The target is a bacterial plasmid stabilization protein: MNKFHVVLTDHAIADLKGIAKNLRDQIHQDLKTLECTPFPTGSLIKRLKGFRPPVYRLRSGDFRVLYHIGEETVTILSLIDRKELERAIKRLKI

The starting binder is a nanobody, numbered sequentially along its chain: EVQLVESGGGVVQPGGSLRLSCAASGSGIILLKAYWYRQAAGIERELIATITSRGSTKYVDSVKGRFTISRDNSENTMYLQMNSLRAEDTGLYYCAAPIRYGEFAILYWGQGTLVTVSS

Folding the sequences together gives this model.
Amino acid sequence: MNKFHVVLTDHAIADLKGIAKNLRDQIHQDLKTLECTPFPTGSLIKRLKGFRPPVYRLRSGDFRVLYHIGEETVTILSLIDRKELERAIKRLKI
Amino acid sequence: EVQLVESGGGVVQPGGSLRLSCAASGSGIILLKAYWYRQAAGIERELIATITSRGSTKYVDSVKGRFTISRDNSENTMYLQMNSLRAEDTGLYYCAAPIRYGEFAILYWGQGTLVTVSS
């Protein structure tokens, strides 16, 4: 029922530019799912511990999308290769 | 191109008031929600007020009851009315807003306007 606006940060845009076009297109489709279903379900979306406000992670192929859920918005913080997830978590802890 | 421009900053005595403005310019602008942040010297930028597209507002505790965020959609402008100002309110004030661009929105930032509260 409720729909969120997906918002890209400068960091997320820079991350997307570093990804091949066909993979970007897939990530875009996965981001659109967050407009309606941004909360944890199954293994695709998890809430990451230790963040205030909460940070969530969506699996999109070999990439992980890190985001925050606001009242009307889903703000995309970072898109990172799954191997790099631990470094990305460190950057977002502020 | 899209720009957010803050104005209204200045020097004011404790207990005084200021009204900050944030004007969005560019073609095809749709303001979804808007934010005010502030940054004191040596401190991380802090979110202080939010207004949604439907007009719902939220404030951090340190400004509740003193600051009021509002918006004028006909002018693509938002405002921060700051009353009962204190020395600790001194800092650089930034507006930010997600603006629709294609199928998603992009978060834009202004360059900031300085507020100094001193006796």

All structures and outcomes here come from computed predictions, not from measurements.

The binder's Phe104, in CDR3, rests against the target's Val6, Leu8, His28, Leu31 and Lys32. What is the expected effect of Phe104 to Ser on binding?

It is expected to diminish binding, so the starting design remains the reference, the best design so far. The candidate cannot be placed reliably on the target, probably because a small polar serine cannot fill the largely hydrophobic patch that held the ring.

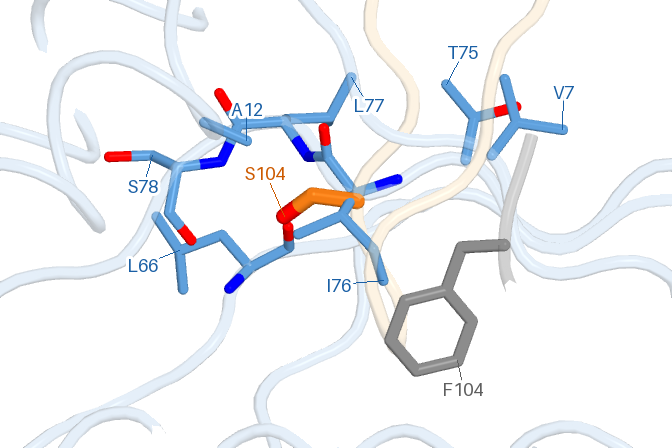
Phe104 to Ser, overlaid on the reference's pose, with the old side chain gray, the new one orange and target residues, including Val7, Ala12 and Leu77, blue. The close-ups each come from a single predicted structure, whose polar contacts are dashed; the text follows the consensus of the predictions, so the two can differ.

Pro98, in the binder's CDR3, touches the target's Val7. Would you estimate that Pro98 to Ala strengthens, weakens or preserves binding?

It strengthens binding greatly, by this estimate, and the candidate becomes the reference. Alanine still touches Val7, so the contacts do not explain the gain. Removing proline's rigid ring may let the loop settle more comfortably.

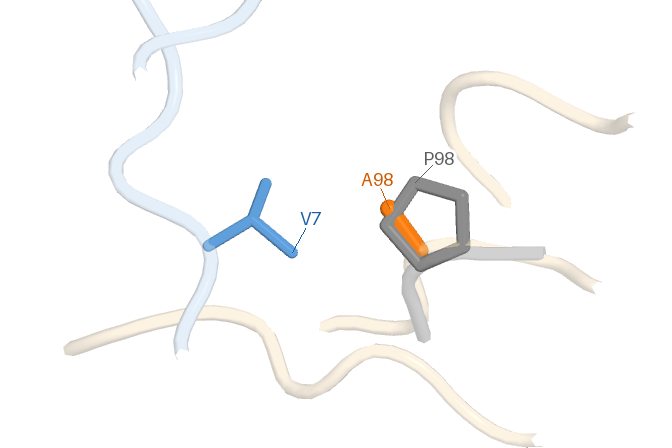
Pro98 to Ala, with the target's Val7.

The binder's Ile106, also in CDR3, lies against Ile13 on a target helix. Would you classify Ile106 to Trp as affinity-enhancing, affinity-reducing or neutral?

The prediction is strongly affinity-reducing, and the reference stands. No dependable binding pose emerges, which suggests that tryptophan is too bulky for this spot.

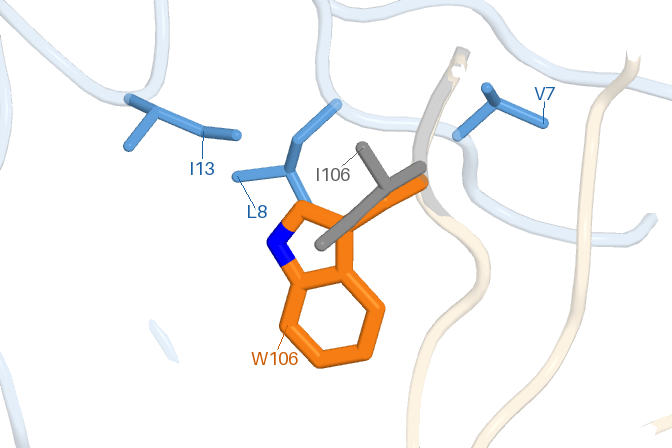
Ile106 to Trp, with the target's Val7, Leu8 and Ile13.

In CDR1, the binder's Leu32 leans on His5 of a target strand. What would you expect Leu32 to Ser to do to binding, if anything?

It is expected to weaken binding sharply, so leucine stays. The candidate's position on the target is uncertain. Serine likely offers too little nonpolar surface to cover the histidine ring.

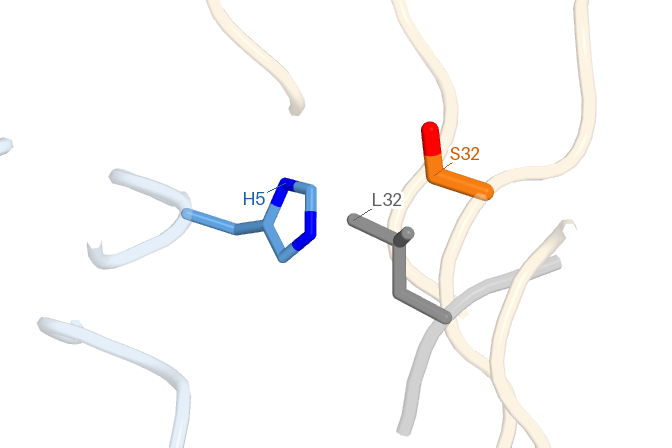
Leu32 to Ser, with the target's His5.

What happens to affinity with Ile106 to Thr, a mutation of the binder residue that meets the target's Ile13?

Predicted affinity falls steeply, and the reference is unchanged. Threonine still reaches Ile13, so contact alone does not account for the drop. It branches like isoleucine but is shorter and more polar, and may make a poorer hydrophobic partner.

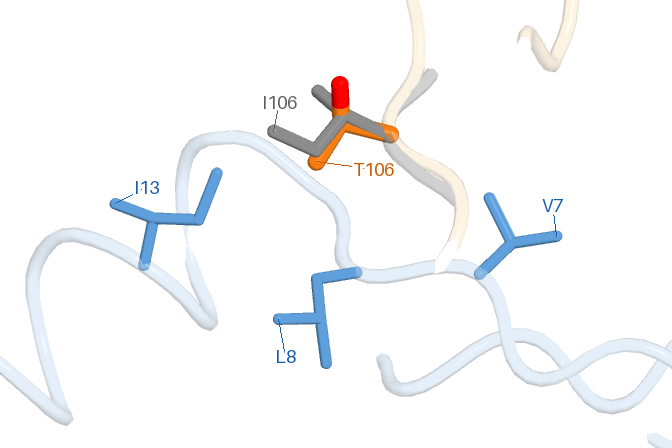
Ile106 to Thr, with the target's Val7, Leu8 and Ile13.

Leu32 to Asp puts a negative charge where the binder touches the target's His5. What effect on binding is expected?

Binding is expected to diminish greatly, and the mutation is dropped. As with serine, the model finds no trustworthy arrangement of the complex. Together, the two results suggest that His5 is better matched by a nonpolar side chain.

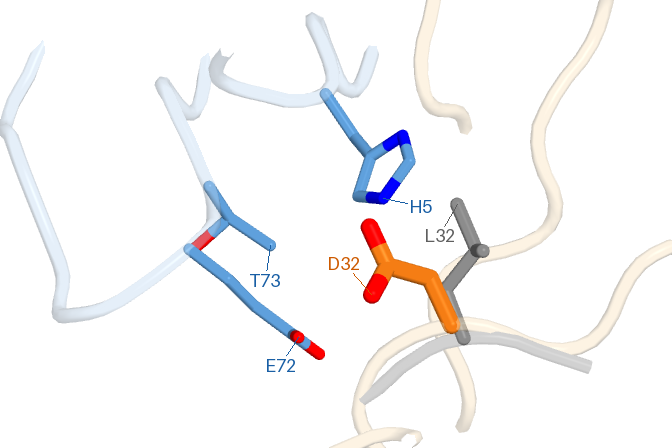
Leu32 to Asp, overlaid on the reference's pose, with the target's His5, Glu72 and Thr73.

Ile106 to Ser shortens the binder side chain that sits against the target's Ile13. What is your best estimate: stronger, weaker or unchanged binding?

Much weaker, by this estimate, so isoleucine stays. Serine only grazes the target's Val7, Leu8 and Ile13. The binder also loses the backbone hydrogen bond from its Leu107 to the target's Leu8, and the contact from its Thr52 to the target's Glu71. With tryptophan, threonine and serine all faring badly, position 106 appears to need a medium-sized hydrophobic residue.

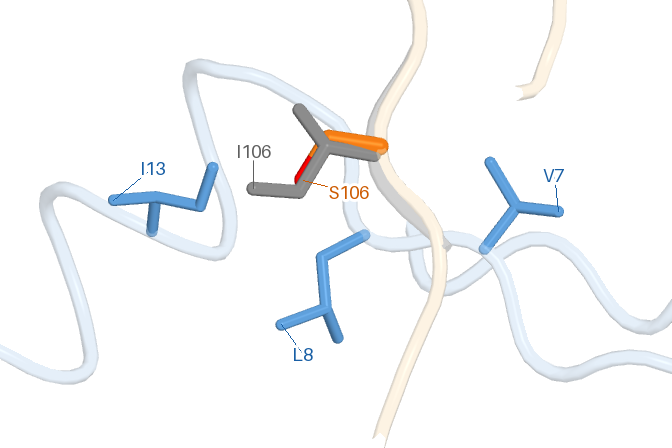
Ile106 to Ser, with the target's Val7, Leu8 and Ile13.

Tyr101, in the binder's CDR3, has no lasting contact with the target. Is Tyr101 to Ser affinity-enhancing, affinity-reducing or neutral?

It is predicted to be affinity-enhancing, and Ser101 joins Ala98 in the reference. Serine makes no lasting contact either, leaving the gain without a direct explanation. A smaller residue might suit the shape of the loop.

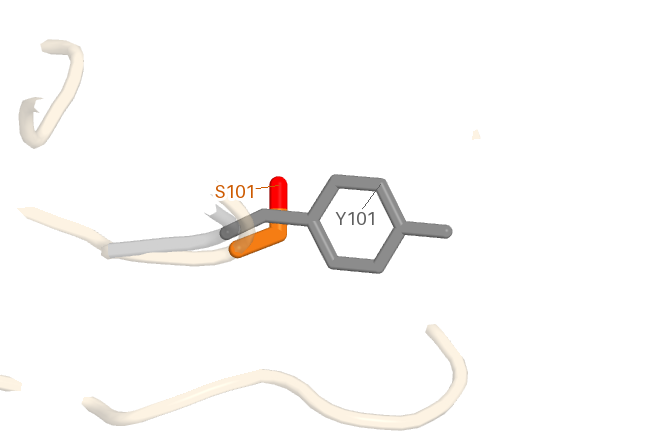
Tyr101 to Ser, with no target residue near enough to be drawn.

In CDR2, the binder's Ser53 holds the target's Glu72 through backbone and side-chain hydrogen bonding. What would you expect from Ser53 to Tyr?

Binding is predicted to weaken, and the reference keeps serine. Tyrosine retains only the backbone bond. Contacts appear between the binder's Arg54 and the target's Glu72, and between the binder's Glu103 and the target's Lys32, but they apparently cannot make up for serine's well-placed hydroxyl.

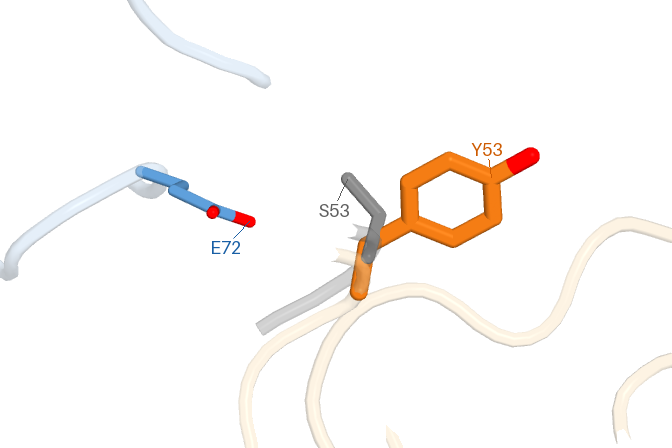
Ser53 to Tyr, with the target's Glu72.

Lys33, in the binder's CDR1, makes a backbone hydrogen bond to the target's Glu72 and rests on neighboring Thr73. What happens to affinity when Lys33 to Thr is introduced?

Computed affinity rises, and this candidate becomes the reference. Threonine gives up Thr73 but keeps the backbone bond, while adding hydrogen bonding and packing with Glu72. Elsewhere, the binder's Glu103 now touches the target's His28 and Lys32 and hydrogen-bonds to the histidine. A short side chain with a hydroxyl seems to suit Glu72, though the distant contacts may also contribute.

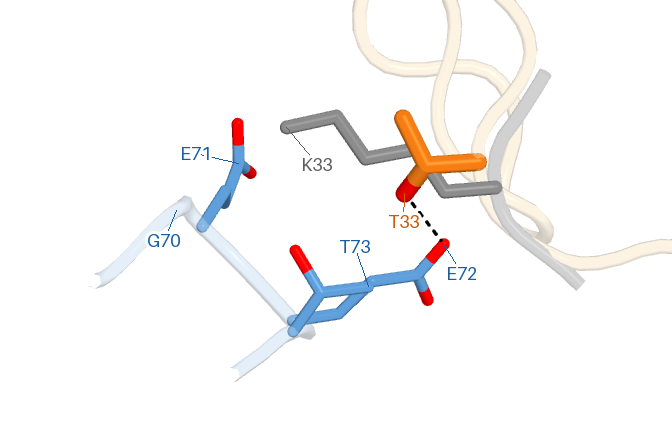
Lys33 to Thr, with the target's Gly70, Glu71, Glu72 and Thr73.

The binder's Thr52, in CDR2, nestles against Glu71 and Glu72 in a target loop. What is the expected effect of Thr52 to Lys?

It is expected to diminish binding, so threonine stays. Lysine touches both glutamates and forms a salt bridge with Glu71. The binder's Lys58 also gains a salt bridge to Glu71, while its Ser56 loses a hydrogen bond there. Fitting in the long side chain may cost more than the charge pairing returns.

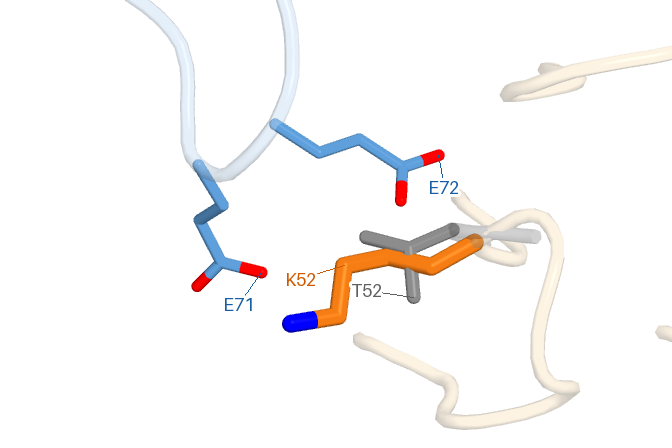
Thr52 to Lys, with the target's Glu71 and Glu72.

Ser56, in the binder's CDR2, hydrogen-bonds to the target's Glu71. Would you estimate that Ser56 to Lys strengthens, weakens or preserves binding?

It roughly preserves binding, by this estimate, and the reference stands. The new lysine lies against Glu71, and both it and the binder's Lys58 form salt bridges to that residue. These may add little because charged groups must shed water to pair.

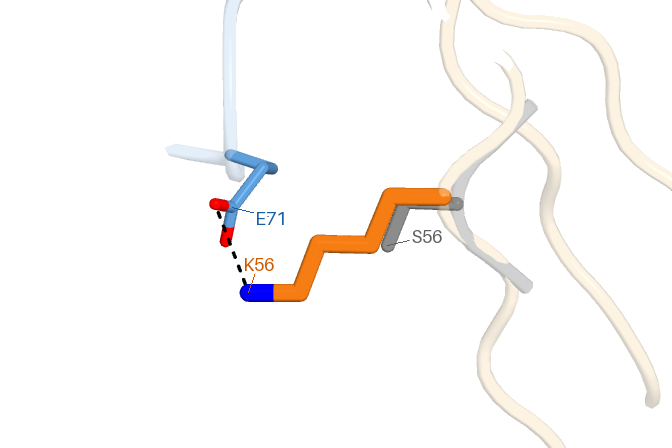
Ser56 to Lys, with the target's Glu71.

Ser56 to Thr adds a methyl group to that same binder side chain, the one bonded to the target's Glu71. How would you classify its effect on affinity?

It is predicted to be about neutral and is not carried forward. Threonine touches Glu71 without the hydrogen bond, suggesting that the bond is dispensable.

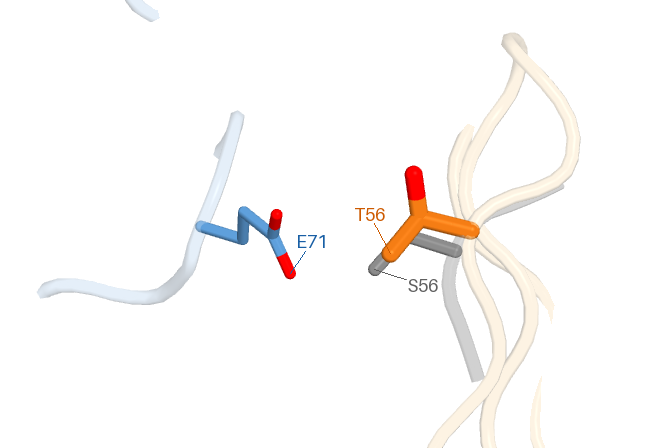
Ser56 to Thr, with the target's Glu71.

The binder's Lys58, in CDR2, only brushes the target's Glu71. What would you expect Lys58 to Ala to do to binding?

Next to nothing, according to the prediction, so the reference is retained. Alanine has no consistent contact with the target, and the binder's Glu103 stops packing against the target's Lys32. Neither loss seems to matter much.

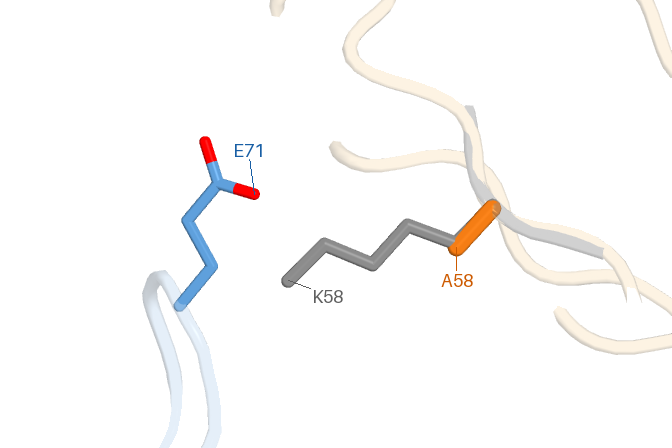
Lys58 to Ala, with the target's Glu71.

What happens to affinity when Ser56 to Asn swaps the binder's hydroxyl, bonded to the target's Glu71, for an amide?

Modelled affinity holds about steady, and serine stays. Asparagine scarcely reaches Glu71. Since serine, lysine, threonine and asparagine fare alike, this position probably contributes little.

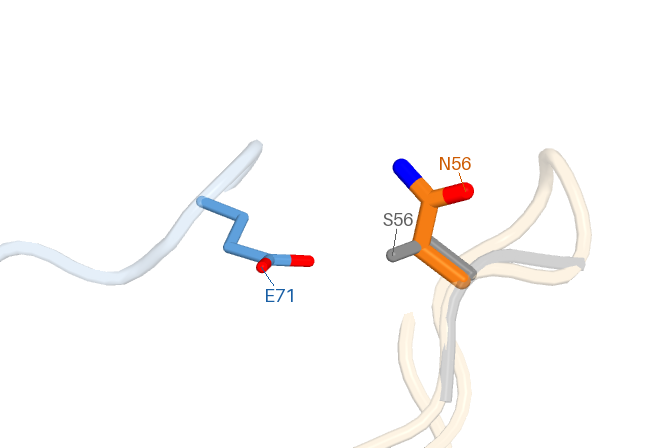
Ser56 to Asn, with the target's Glu71.

Lys58 to Thr removes a positive charge from the binder where it lightly touches the target's Glu71. What is the expected effect?

No appreciable effect on binding is expected, and the reference is unchanged. Like alanine, threonine makes no stable contact, which fits a position on the fringe of the interface.

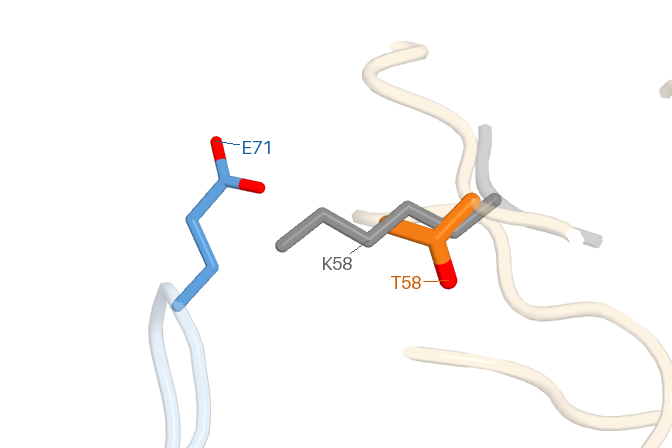
Lys58 to Thr, with the target's Glu71.

The best design overall carries Lys33 to Thr, Pro98 to Ala and Tyr101 to Ser. It is predicted to bind far better than the starting design, with a confidently modelled interface.

Its sequence is: EVQLVESGGGVVQPGGSLRLSCAASGSGIILLTAYWYRQAAGIERELIATITSRGSTKYVDSVKGRFTISRDNSENTMYLQMNSLRAEDTGLYYCAAAIRSGEFAILYWGQGTLVTVSS

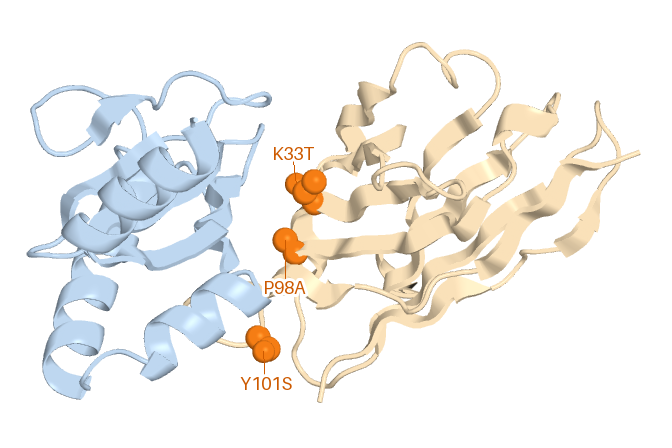
The whole final complex, with the target pale blue, the binder pale orange and the side chains that differ from the start as orange spheres.

Against this target, the predictions favor a CDR3 that runs along a target strand, with the binder's Ala105 bonding backbone to backbone with Val6 and Leu8, and its Leu107 with Leu8. They also favor hydrophobic binder side chains nearby: phenylalanine at 104 between that strand and a helix, isoleucine at 106 against the target's Ile13, and leucine at 32 against its His5. Within CDR3, alanine is preferred to proline at 98, and serine to tyrosine at 101.

At the target's acidic loop, the predictions favor the binder's short, hydroxyl-bearing Thr33, Thr52 and Ser53 around Glu72, while binder positions 56 and 58 tolerate every mutation tried. They argue against small polar residues at 32, 104 and 106, bulky rings at 53 and 106, and lysine at 52. Extra salt bridges to the target's Glu71 bring no predicted gain.